# Minibinder design against a DUF7480 domain-containing protein

The target is a DUF7480 domain-containing protein from Enterobacteriaceae, and the sequence used may be a single domain of it. The site spans several strands, neighbouring loops and short helical stretches, mixing charged residues with aromatic rings and prolines.

Target sequence: MSRKGNDVCMSIHDARDYQPADMGINLRGTPPKEKEFSFSPDLKIVDGALCIPPSYYHFMDGNKYIVEFALHSENNKDEPRNYVVGIGINNTQVYNFPLSDREISRPYGSIDVSE

Starting binder, a helical minibinder of 82 residues: NDEEVLRVLEAIEEIFEAIFEEAEEERSRESFEEFKRGYKIFSNELSYILRRTDNKEVRQAIHKVRREMQNLEQELIWEREQ

Backbone model:
């Protein structure tokens, strides 16, 4: 996790031709019914980095966020990748924080096709 | 044809929402197992359709259905742990 200028950036391992199909950024603790997602977001992975500019979402200092997104590939159509990342901001520094099982676990029908 | 596929996707979403609502209301082990079974069945159906379509609108509809199913699953996890 890093900040490039005012962007919040995530490294995507082995990105190939994967690009975001959706994106949800919510404060940690937001009830699932209240979570917001954008489909076909105006975001791109460039050189293995998915960067979120402040024009897309303004991360506020002192807050913790859960960033959720799916990446899709035109060459591997039935192999979407799902990500859930804890991102915190402290004194303008971006850091990753661990998520609880509740925040990432999907025991019902939880077949992780990305594994 | 693609219009029929889009209608099938809408039906999957509606049926899955009904299974979710039953699990949410009953909160029994049996209703949670039925939700888990439905999730697996419909995930497989979505993958089947995805492998056989070149239509971008169909692919986008599939991804939207997948996100909706994931959100409903998260909601059950949240409520079960309350």
């Amino acid at each position: 996790m890093s900040r490039k200028g005012n962007d919040v950036c995530m490294s995507i391992h082995d990105a190939r031709d994967y690009q975001p199909a959706d994106m949800g950024i919510n404060l940690r603790g937001t009830p699932p019914k209240e979570k917001e997602f954008s489909f076909s977001p105006d975001l791109k992975i460039v050189d293995g980095a998915l960067c979120i500019p402040p024009s897309y979402y303004h991360f506020m200092d002192g807050n913790k966020y859960i960033v959720e997104f799916a990446l899709h590939s035109e060459n591997n159509k039935d192999e979407p990748r799902n990500y859930v990342v804890g991102i915190g901001i402290n004194n303008t520094q971006v850091y990753n924080f661990p998520l609880s099982d509740r925040e990432i676990s999907r025991p019902y029908g939880s077949i992780d096709v990305s594994e | 044809n693609d219009e029929e596929v889009l209608r099938v996707l809408e039906a999957i979403e509606e049926i899955f929402e009904a299974i979710f609502e039953e699990a949410e209301e009953e909160r029994s082990r049996e209703s949670f197992e039925e939700f888990k079974r439905g999730y697996k069945i419909f995930s497989n159906e979505l993958s089947y359709i995805l492998r056989r379509t070149d239509n971008k609108e169909v692919r986008q509809a599939i991804h939207k259905v997948r996100r909706e199913m994931q959100n409903l699953e998260q909601e059950l996890i949240w409520e079960r742990e309350q």

All structures and binding outcomes here are computed, not measured. Every change is made in the binder, and each candidate is compared with the template, the best design up to that point.

## Asparagine 71 to phenylalanine

The binder with asparagine 71 to phenylalanine is predicted to underperform the template by a wide margin. Asn71, in helix 3, only grazes target Phe37. An aromatic neighbour might seem a natural partner, but the candidate cannot be placed on the target with confidence. The ring may be too bulky here.

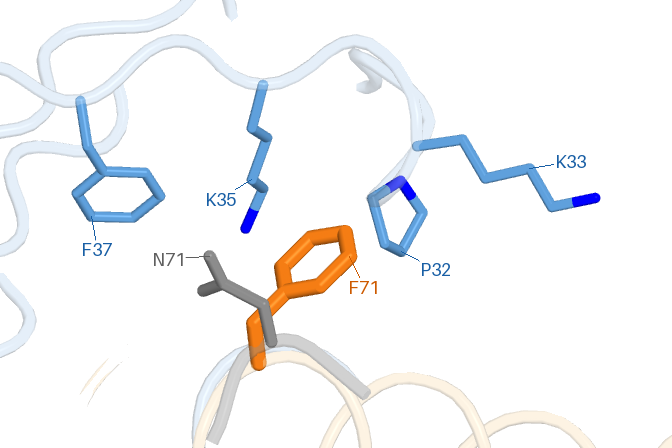
Asparagine 71 to phenylalanine, laid onto the earlier pose near target Lys33 and Phe37, with the old side chain gray, the new one orange and target residues blue. In every panel, a dashed line is a polar contact in that particular model; some don't hold up in repeat predictions, and the text doesn't count them.

## Glutamate 73 to alanine, glutamate 81 to valine

Predicted binding after changing glutamate 73 to alanine and glutamate 81 to valine is far worse than the template's. In helix 3, Glu73 brushes the target loop around Arg106 and Pro107, while Glu81 forms a salt bridge with target Arg102. No reliable pose emerges. Losing that bridge could contribute, but the two changes cannot be separated.

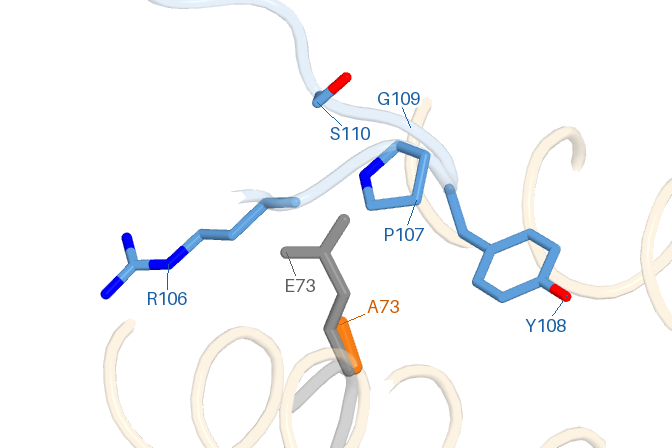
Glutamate 73 to alanine, laid onto the earlier pose beside target Arg106 through Ser110.

## Histidine 63 to phenylalanine

If histidine 63 is changed to phenylalanine, the predicted verdict for binding is improvement. His63, in helix 3, rests against target His72 and hydrogen-bonds to it. Phe63 gives up the bond but contacts both His72 and target Ala21, and binder Gln60 gains contact and a backbone hydrogen bond with target Phe39. Covering this patch with a nonpolar ring appears to be worth more than the original bond. This candidate becomes the template.

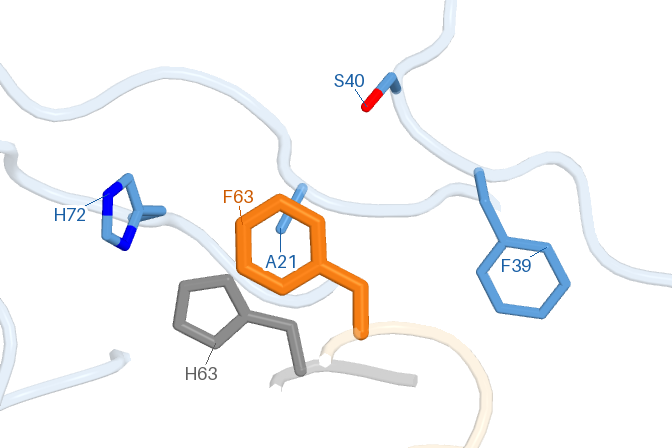
Histidine 63 to phenylalanine, with target Ala21, Phe39, Ser40 and His72.

## Tyrosine 39 to phenylalanine

With tyrosine 39 changed to phenylalanine, predicted binding stays put. Either ring, projecting from helix 2, lies against target Tyr108, so the hydroxyl seems to add little. The template keeps Tyr39.

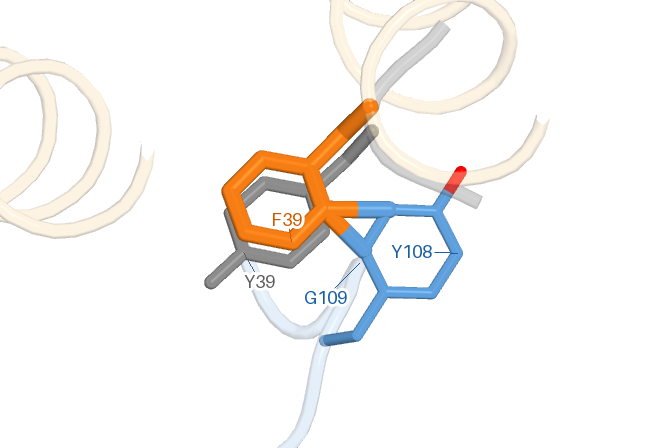
Tyrosine 39 to phenylalanine, with target Tyr108 and Gly109.

## Glutamate 75 to glutamine

Changing glutamate 75 to glutamine is predicted to stabilize binding. Glu75, in helix 3, touches target Lys33 without forming a salt bridge. Gln75 keeps that contact, reaches target Pro32 and hydrogen-bonds to the Lys33 backbone, while binder Trp78 gains contact with target Pro31. An amide can donate a hydrogen bond where a carboxylate cannot, which may explain the better fit. Gln75 joins Phe63 in the template.

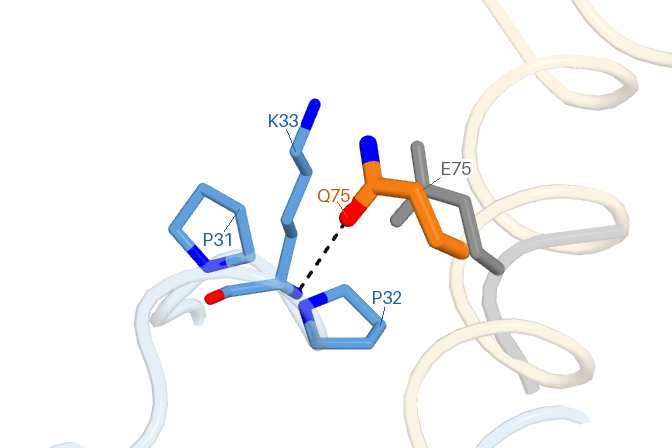
Glutamate 75 to glutamine, with target Pro31, Pro32 and Lys33.

## Glutamate 81 to serine

If glutamate 81 is changed to serine, the target is expected to find the binder an essentially unchanged partner. The salt bridge and side-chain packing with target Arg102 give way to a hydrogen bond. A neutral polar group apparently suffices at this end of helix 3. Glu81 stays.

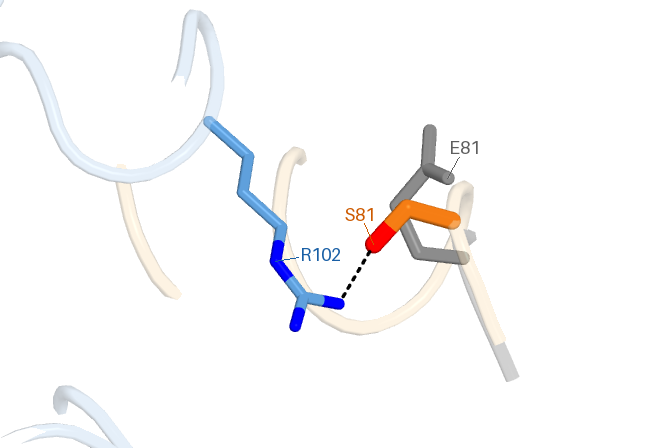
Glutamate 81 to serine, with target Arg102.

## Tyrosine 39 to phenylalanine, with Gln75 present

The binder with tyrosine 39 to phenylalanine is predicted to match the updated template. Both rings contact target Tyr108 and Gly109, and binder Trp78 loses contact with target Gly29 at no evident cost. The hydroxyl again looks dispensable, but the change is not kept.

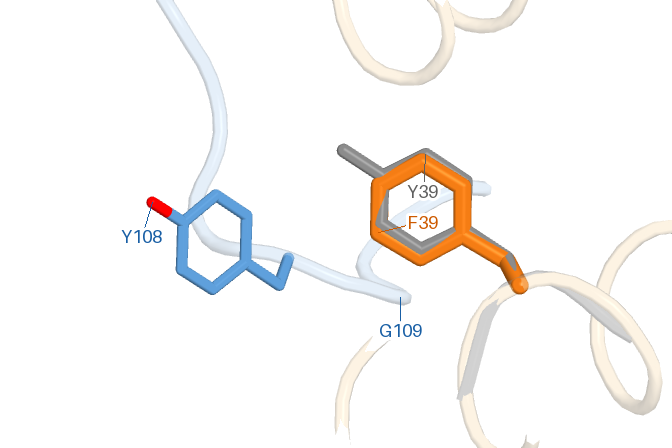
Tyrosine 39 to phenylalanine, beside target Tyr108 and Gly109.

## Serine 47 to leucine

Predicted binding after changing serine 47 to leucine is on par with the template's. Ser47, in helix 2, scarcely reaches target Asp78, whereas Leu47 sits against it. Binder Arg51 loses its packing there, and binder Ile77 and Trp78 lose contacts with target Arg102 and Gly29, respectively. The gain and losses may cancel, and the template stands.

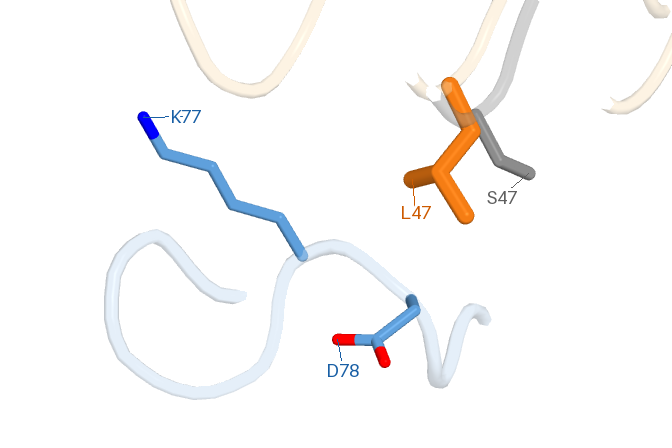
Serine 47 to leucine, with target Lys77 and Asp78.

## Arginine 66 to glutamine

If arginine 66 is changed to glutamine, the predicted verdict is impaired binding. From helix 3, Arg66 lies against target Pro80 and Tyr108. The shorter Gln66 only skims target His72, and binder Leu50 loses its contact with that histidine. Arginine's reach and flat, charged tip probably suit the two rings better. Arg66 stays.

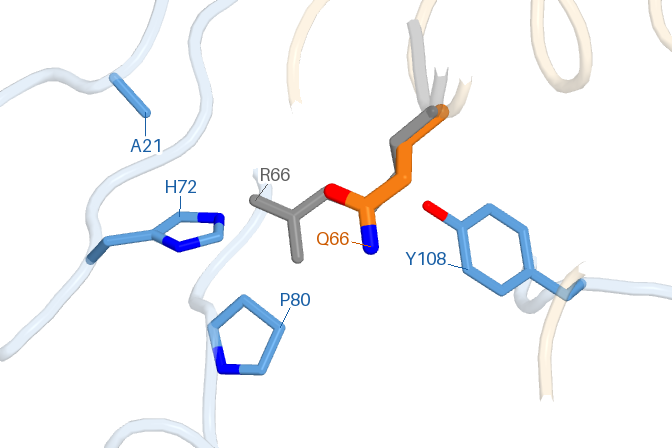
Arginine 66 to glutamine, with target Ala21, His72, Pro80 and Tyr108.

## Arginine 29 to glutamate

With arginine 29 changed to glutamate, predicted binding holds level. Neither side chain makes lasting contact with the target from this part of helix 2, which likely explains why reversing the charge matters little. Binder Glu73 loses contact with target Ile111, and the change is not adopted.

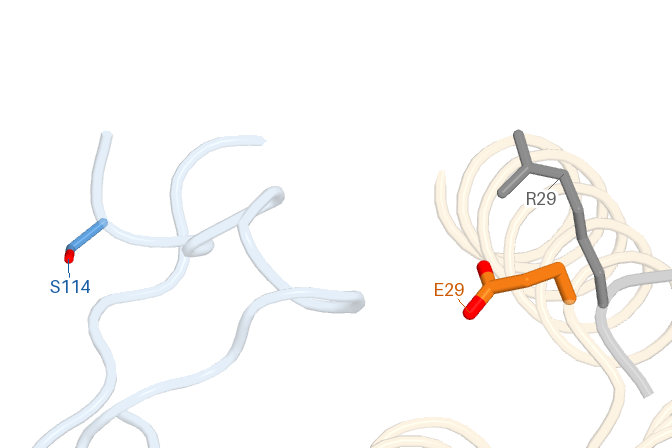
Arginine 29 to glutamate, with target Ser114.

## Phenylalanine 63 to glycine

Changing phenylalanine 63 to glycine is predicted to destabilize binding severely. The ring's contacts with target Ala21 and His72 vanish, leaving a faint touch on target Phe39. Binder Leu50 also loses target His72, and binder Arg51 loses its salt bridge to target Asp78. Glycine probably leaves a gap and may loosen helix 3. Phe63 stays.

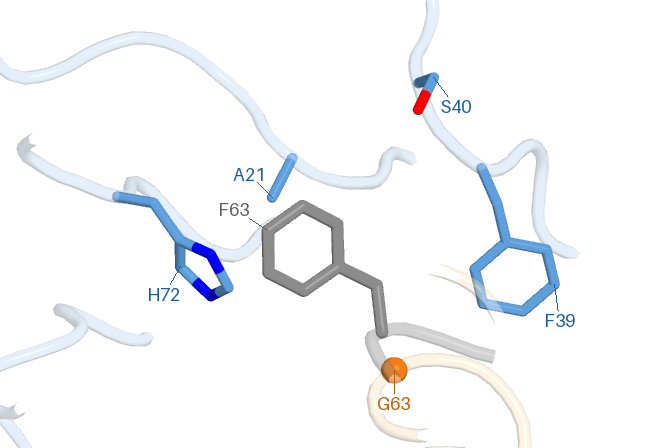
Phenylalanine 63 to glycine, with target Ala21, Phe39, Ser40 and His72.

## Glutamate 81 to isoleucine

If glutamate 81 is changed to isoleucine, the target is expected to find the binder a much looser partner. Glu81 pairs with target Arg102, but with Ile81 no dependable pose is found. Since serine is tolerated, lost charge alone is an unlikely cause. Isoleucine, like the earlier valine, is branched and nonpolar and cannot hydrogen-bond to the arginine. The change is dropped.

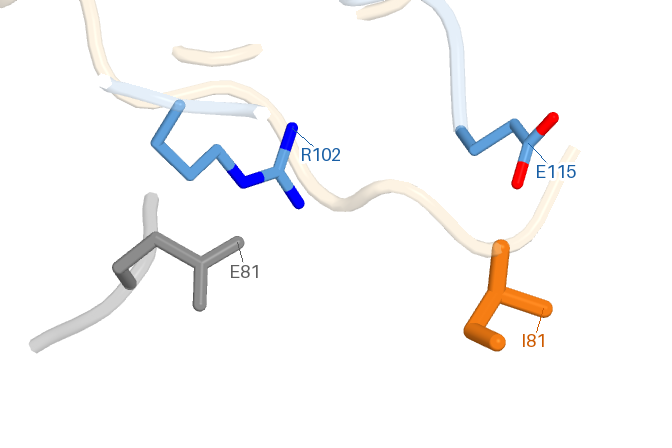
Glutamate 81 to isoleucine, laid onto the earlier pose near target Arg102 and Glu115.

## Phenylalanine 32 to tyrosine, glutamine 74 to aspartate

The binder with phenylalanine 32 to tyrosine and glutamine 74 to aspartate is predicted to match the template. In helix 2, Phe32 grazes target Val113, while Tyr32 settles against Val113 and Ile111. In helix 3, Asp74 keeps the contact with target Pro32 but brings a negative charge near target Glu68. Binder Lys36, Lys40 and Gln60 gain contacts, and binder Ile77 loses target Arg102. Added packing may offset repulsion, though neither change is tested alone. Neither is kept.

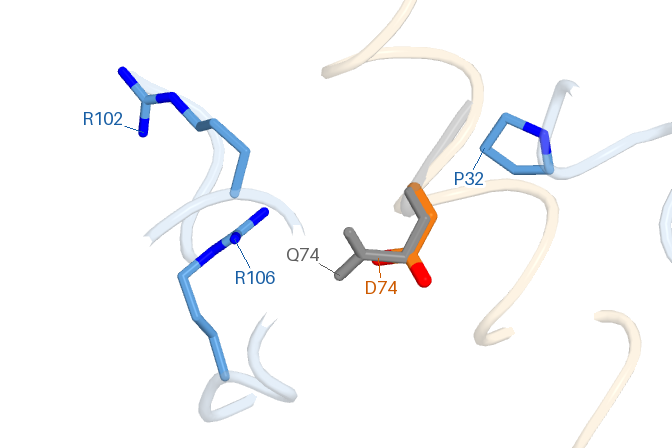
Glutamine 74 to aspartate, with target Pro32, Arg102 and Arg106.

## Arginine 29 to glutamine, glutamate 81 to tryptophan

Predicted binding after changing arginine 29 to glutamine and glutamate 81 to tryptophan is far worse than the template's. Position 29 remains out of steady contact. Trp81 leans on target Arg102 without the salt bridge, the pose shifts, and binder Leu50, Gln60 and Glu73 lose contacts. Given the earlier tolerance at position 29, the bulky tryptophan is the likelier cause, although it is not isolated. Both changes are dropped.

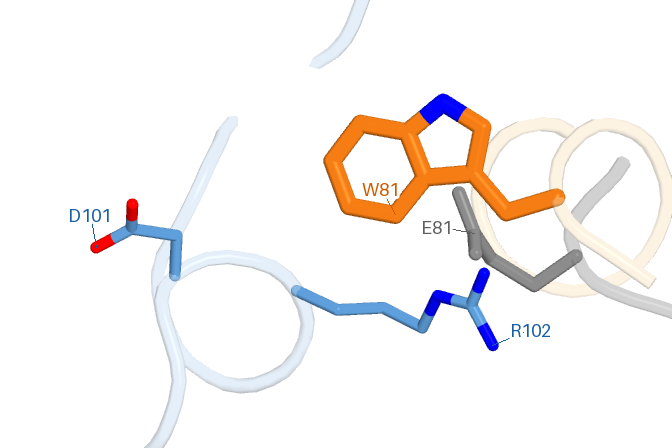
Glutamate 81 to tryptophan, with target Asp101 and Arg102.

## Leucine 50 to proline

If leucine 50 is changed to proline, the predicted verdict is impaired binding. Leu50, in helix 2, contacts target His72, whereas Pro50 meets target Lys77. Binder Phe63 gains target Ala70 and Pro80, but binder Asp54 approaches the like-charged target Glu74 and binder Trp78 loses target Gly29. Proline lacks a backbone NH and may distort the helix. Leu50 stays.

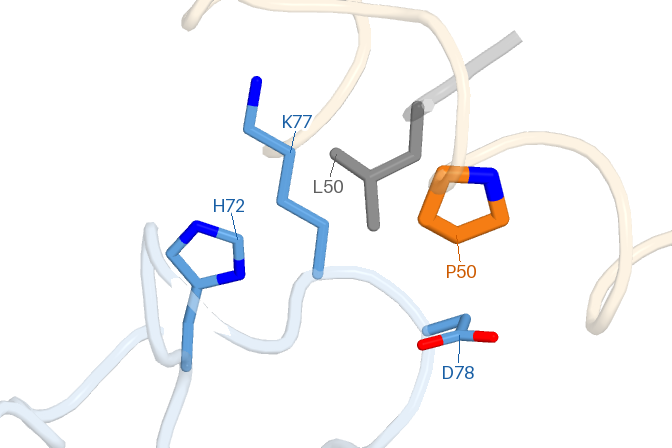
Leucine 50 to proline, with target His72, Lys77 and Asp78.

## Glutamate 81 to glutamine

With glutamate 81 changed to glutamine, predicted binding stays put. Gln81 still lies along target Arg102 and swaps the salt bridge for a hydrogen bond. Together with serine, this suggests that a polar partner matters more than a negative charge. The template is unchanged.

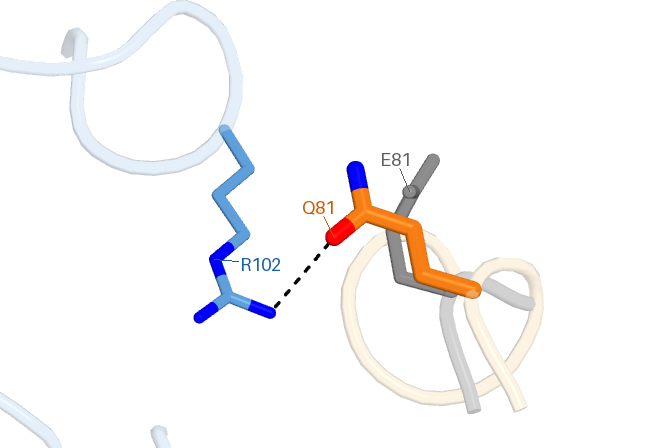
Glutamate 81 to glutamine, with target Arg102.

## Arginine 80 to tyrosine

Changing arginine 80 to tyrosine is predicted to be neutral for binding. Both residues, near the end of helix 3, hydrogen-bond to the backbone of target Asp112, and Tyr80 also rests against that residue. However, binder Glu81 loses its salt bridge, and binder Glu73 and Trp78 each lose a contact, perhaps cancelling the gain. Arg80 stays.

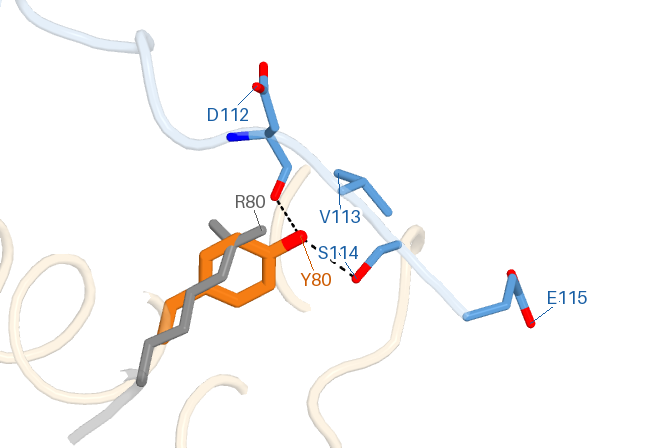
Arginine 80 to tyrosine, with target Asp112 through Glu115.

## Serine 43 to threonine, glutamate 73 to asparagine

If serine 43 is changed to threonine and glutamate 73 to asparagine, the target is expected to find the binder a tighter partner. Both positions actually lose contact. Ser43, in helix 2, touches target Tyr108, but Thr43 has no steady partner. Glu73 contacts target Ile111 and hydrogen-bonds to its backbone, while Asn73 only brushes target Arg106 through Tyr108.

The gains lie elsewhere: binder Ser47 hydrogen-bonds to target Asp78, and binder Gln74 to the backbone of target Arg102. The helices may seat better, but neither change can be credited alone. Both enter the template.

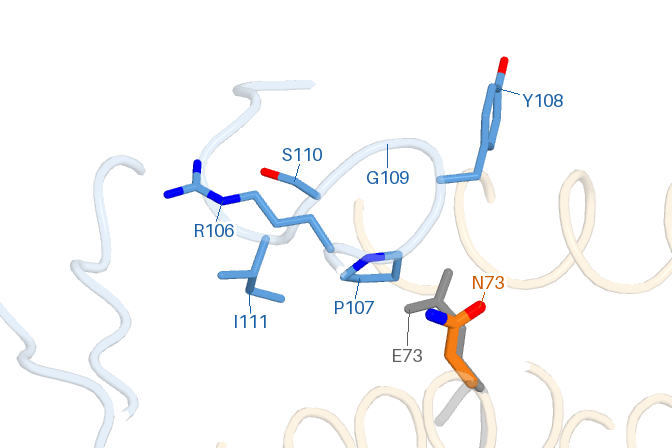
Glutamate 73 to asparagine, with target Arg106 through Ile111.

## Serine 47 to alanine, leucine 50 to glutamine

The binder with serine 47 to alanine and leucine 50 to glutamine is predicted to underperform the template. Ala47 touches target Asp78 but cannot keep serine's hydrogen bond. Gln50 retains contact with target His72, hydrogen-bonds to it and reaches target Lys77. Binder Phe35, Tyr39 and Thr53 gain contacts too, so the amount of contact does not explain the decline. Losing the serine bond or partly burying an amide could be responsible. Neither change is kept.

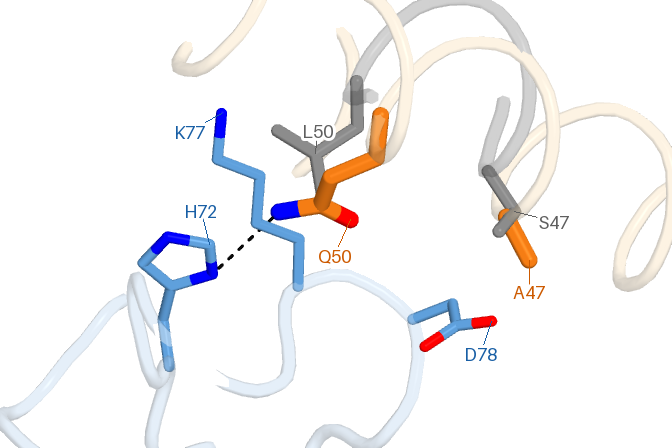
Leucine 50 to glutamine and serine 47 to alanine, with target His72, Lys77 and Asp78.

## The final design

The best design carries serine 43 to threonine, histidine 63 to phenylalanine, glutamate 73 to asparagine and glutamate 75 to glutamine. It is predicted to bind far better than the starting binder, with a confidently modelled interface.

Final sequence: NDEEVLRVLEAIEEIFEAIFEEAEEERSRESFEEFKRGYKIFTNELSYILRRTDNKEVRQAIFKVRREMQNLNQQLIWEREQ

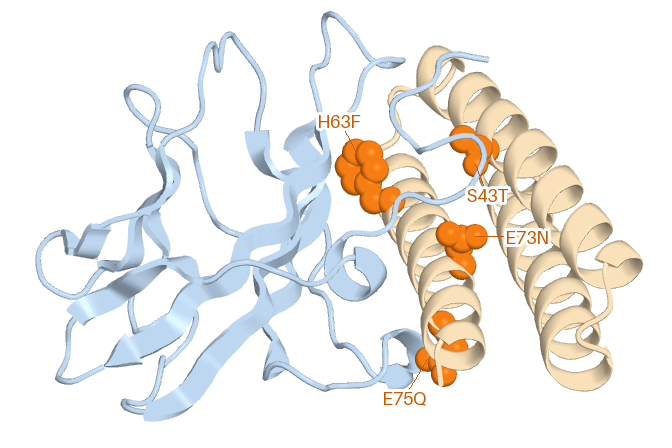
The final complex, with the target pale blue, the binder pale orange and side chains that differ from the start as orange spheres.

## What the target wants from a binder

Along helix 3, the predictions favor a nonpolar ring at position 63, over target Ala21 and His72, and glutamine at 75 to bond with the backbone of target Lys33. Position 81 tolerates glutamate, glutamine or serine, all able to make polar contact with target Arg102. Arginine is preferred to glutamine at 66, although it is not among the final design's main contacts.

Along helix 2, the predictions favor keeping Ser47 and Leu50, facing target Asp78 and His72, while either tyrosine or phenylalanine at 39 serves against target Tyr108. Thr43 and Asn73 are supported only as a pair.

The final model also rests on positions never varied. Binder Arg51, Arg59 and Arg67 form salt bridges with target Asp78, Glu74 and Asp22, respectively, and binder Trp78 covers target Gly29 and Pro32.

The predictions argue against glycine at 63, proline at 50, phenylalanine at 71, and branched or bulky nonpolar residues at 81, where isoleucine gives the clearest evidence.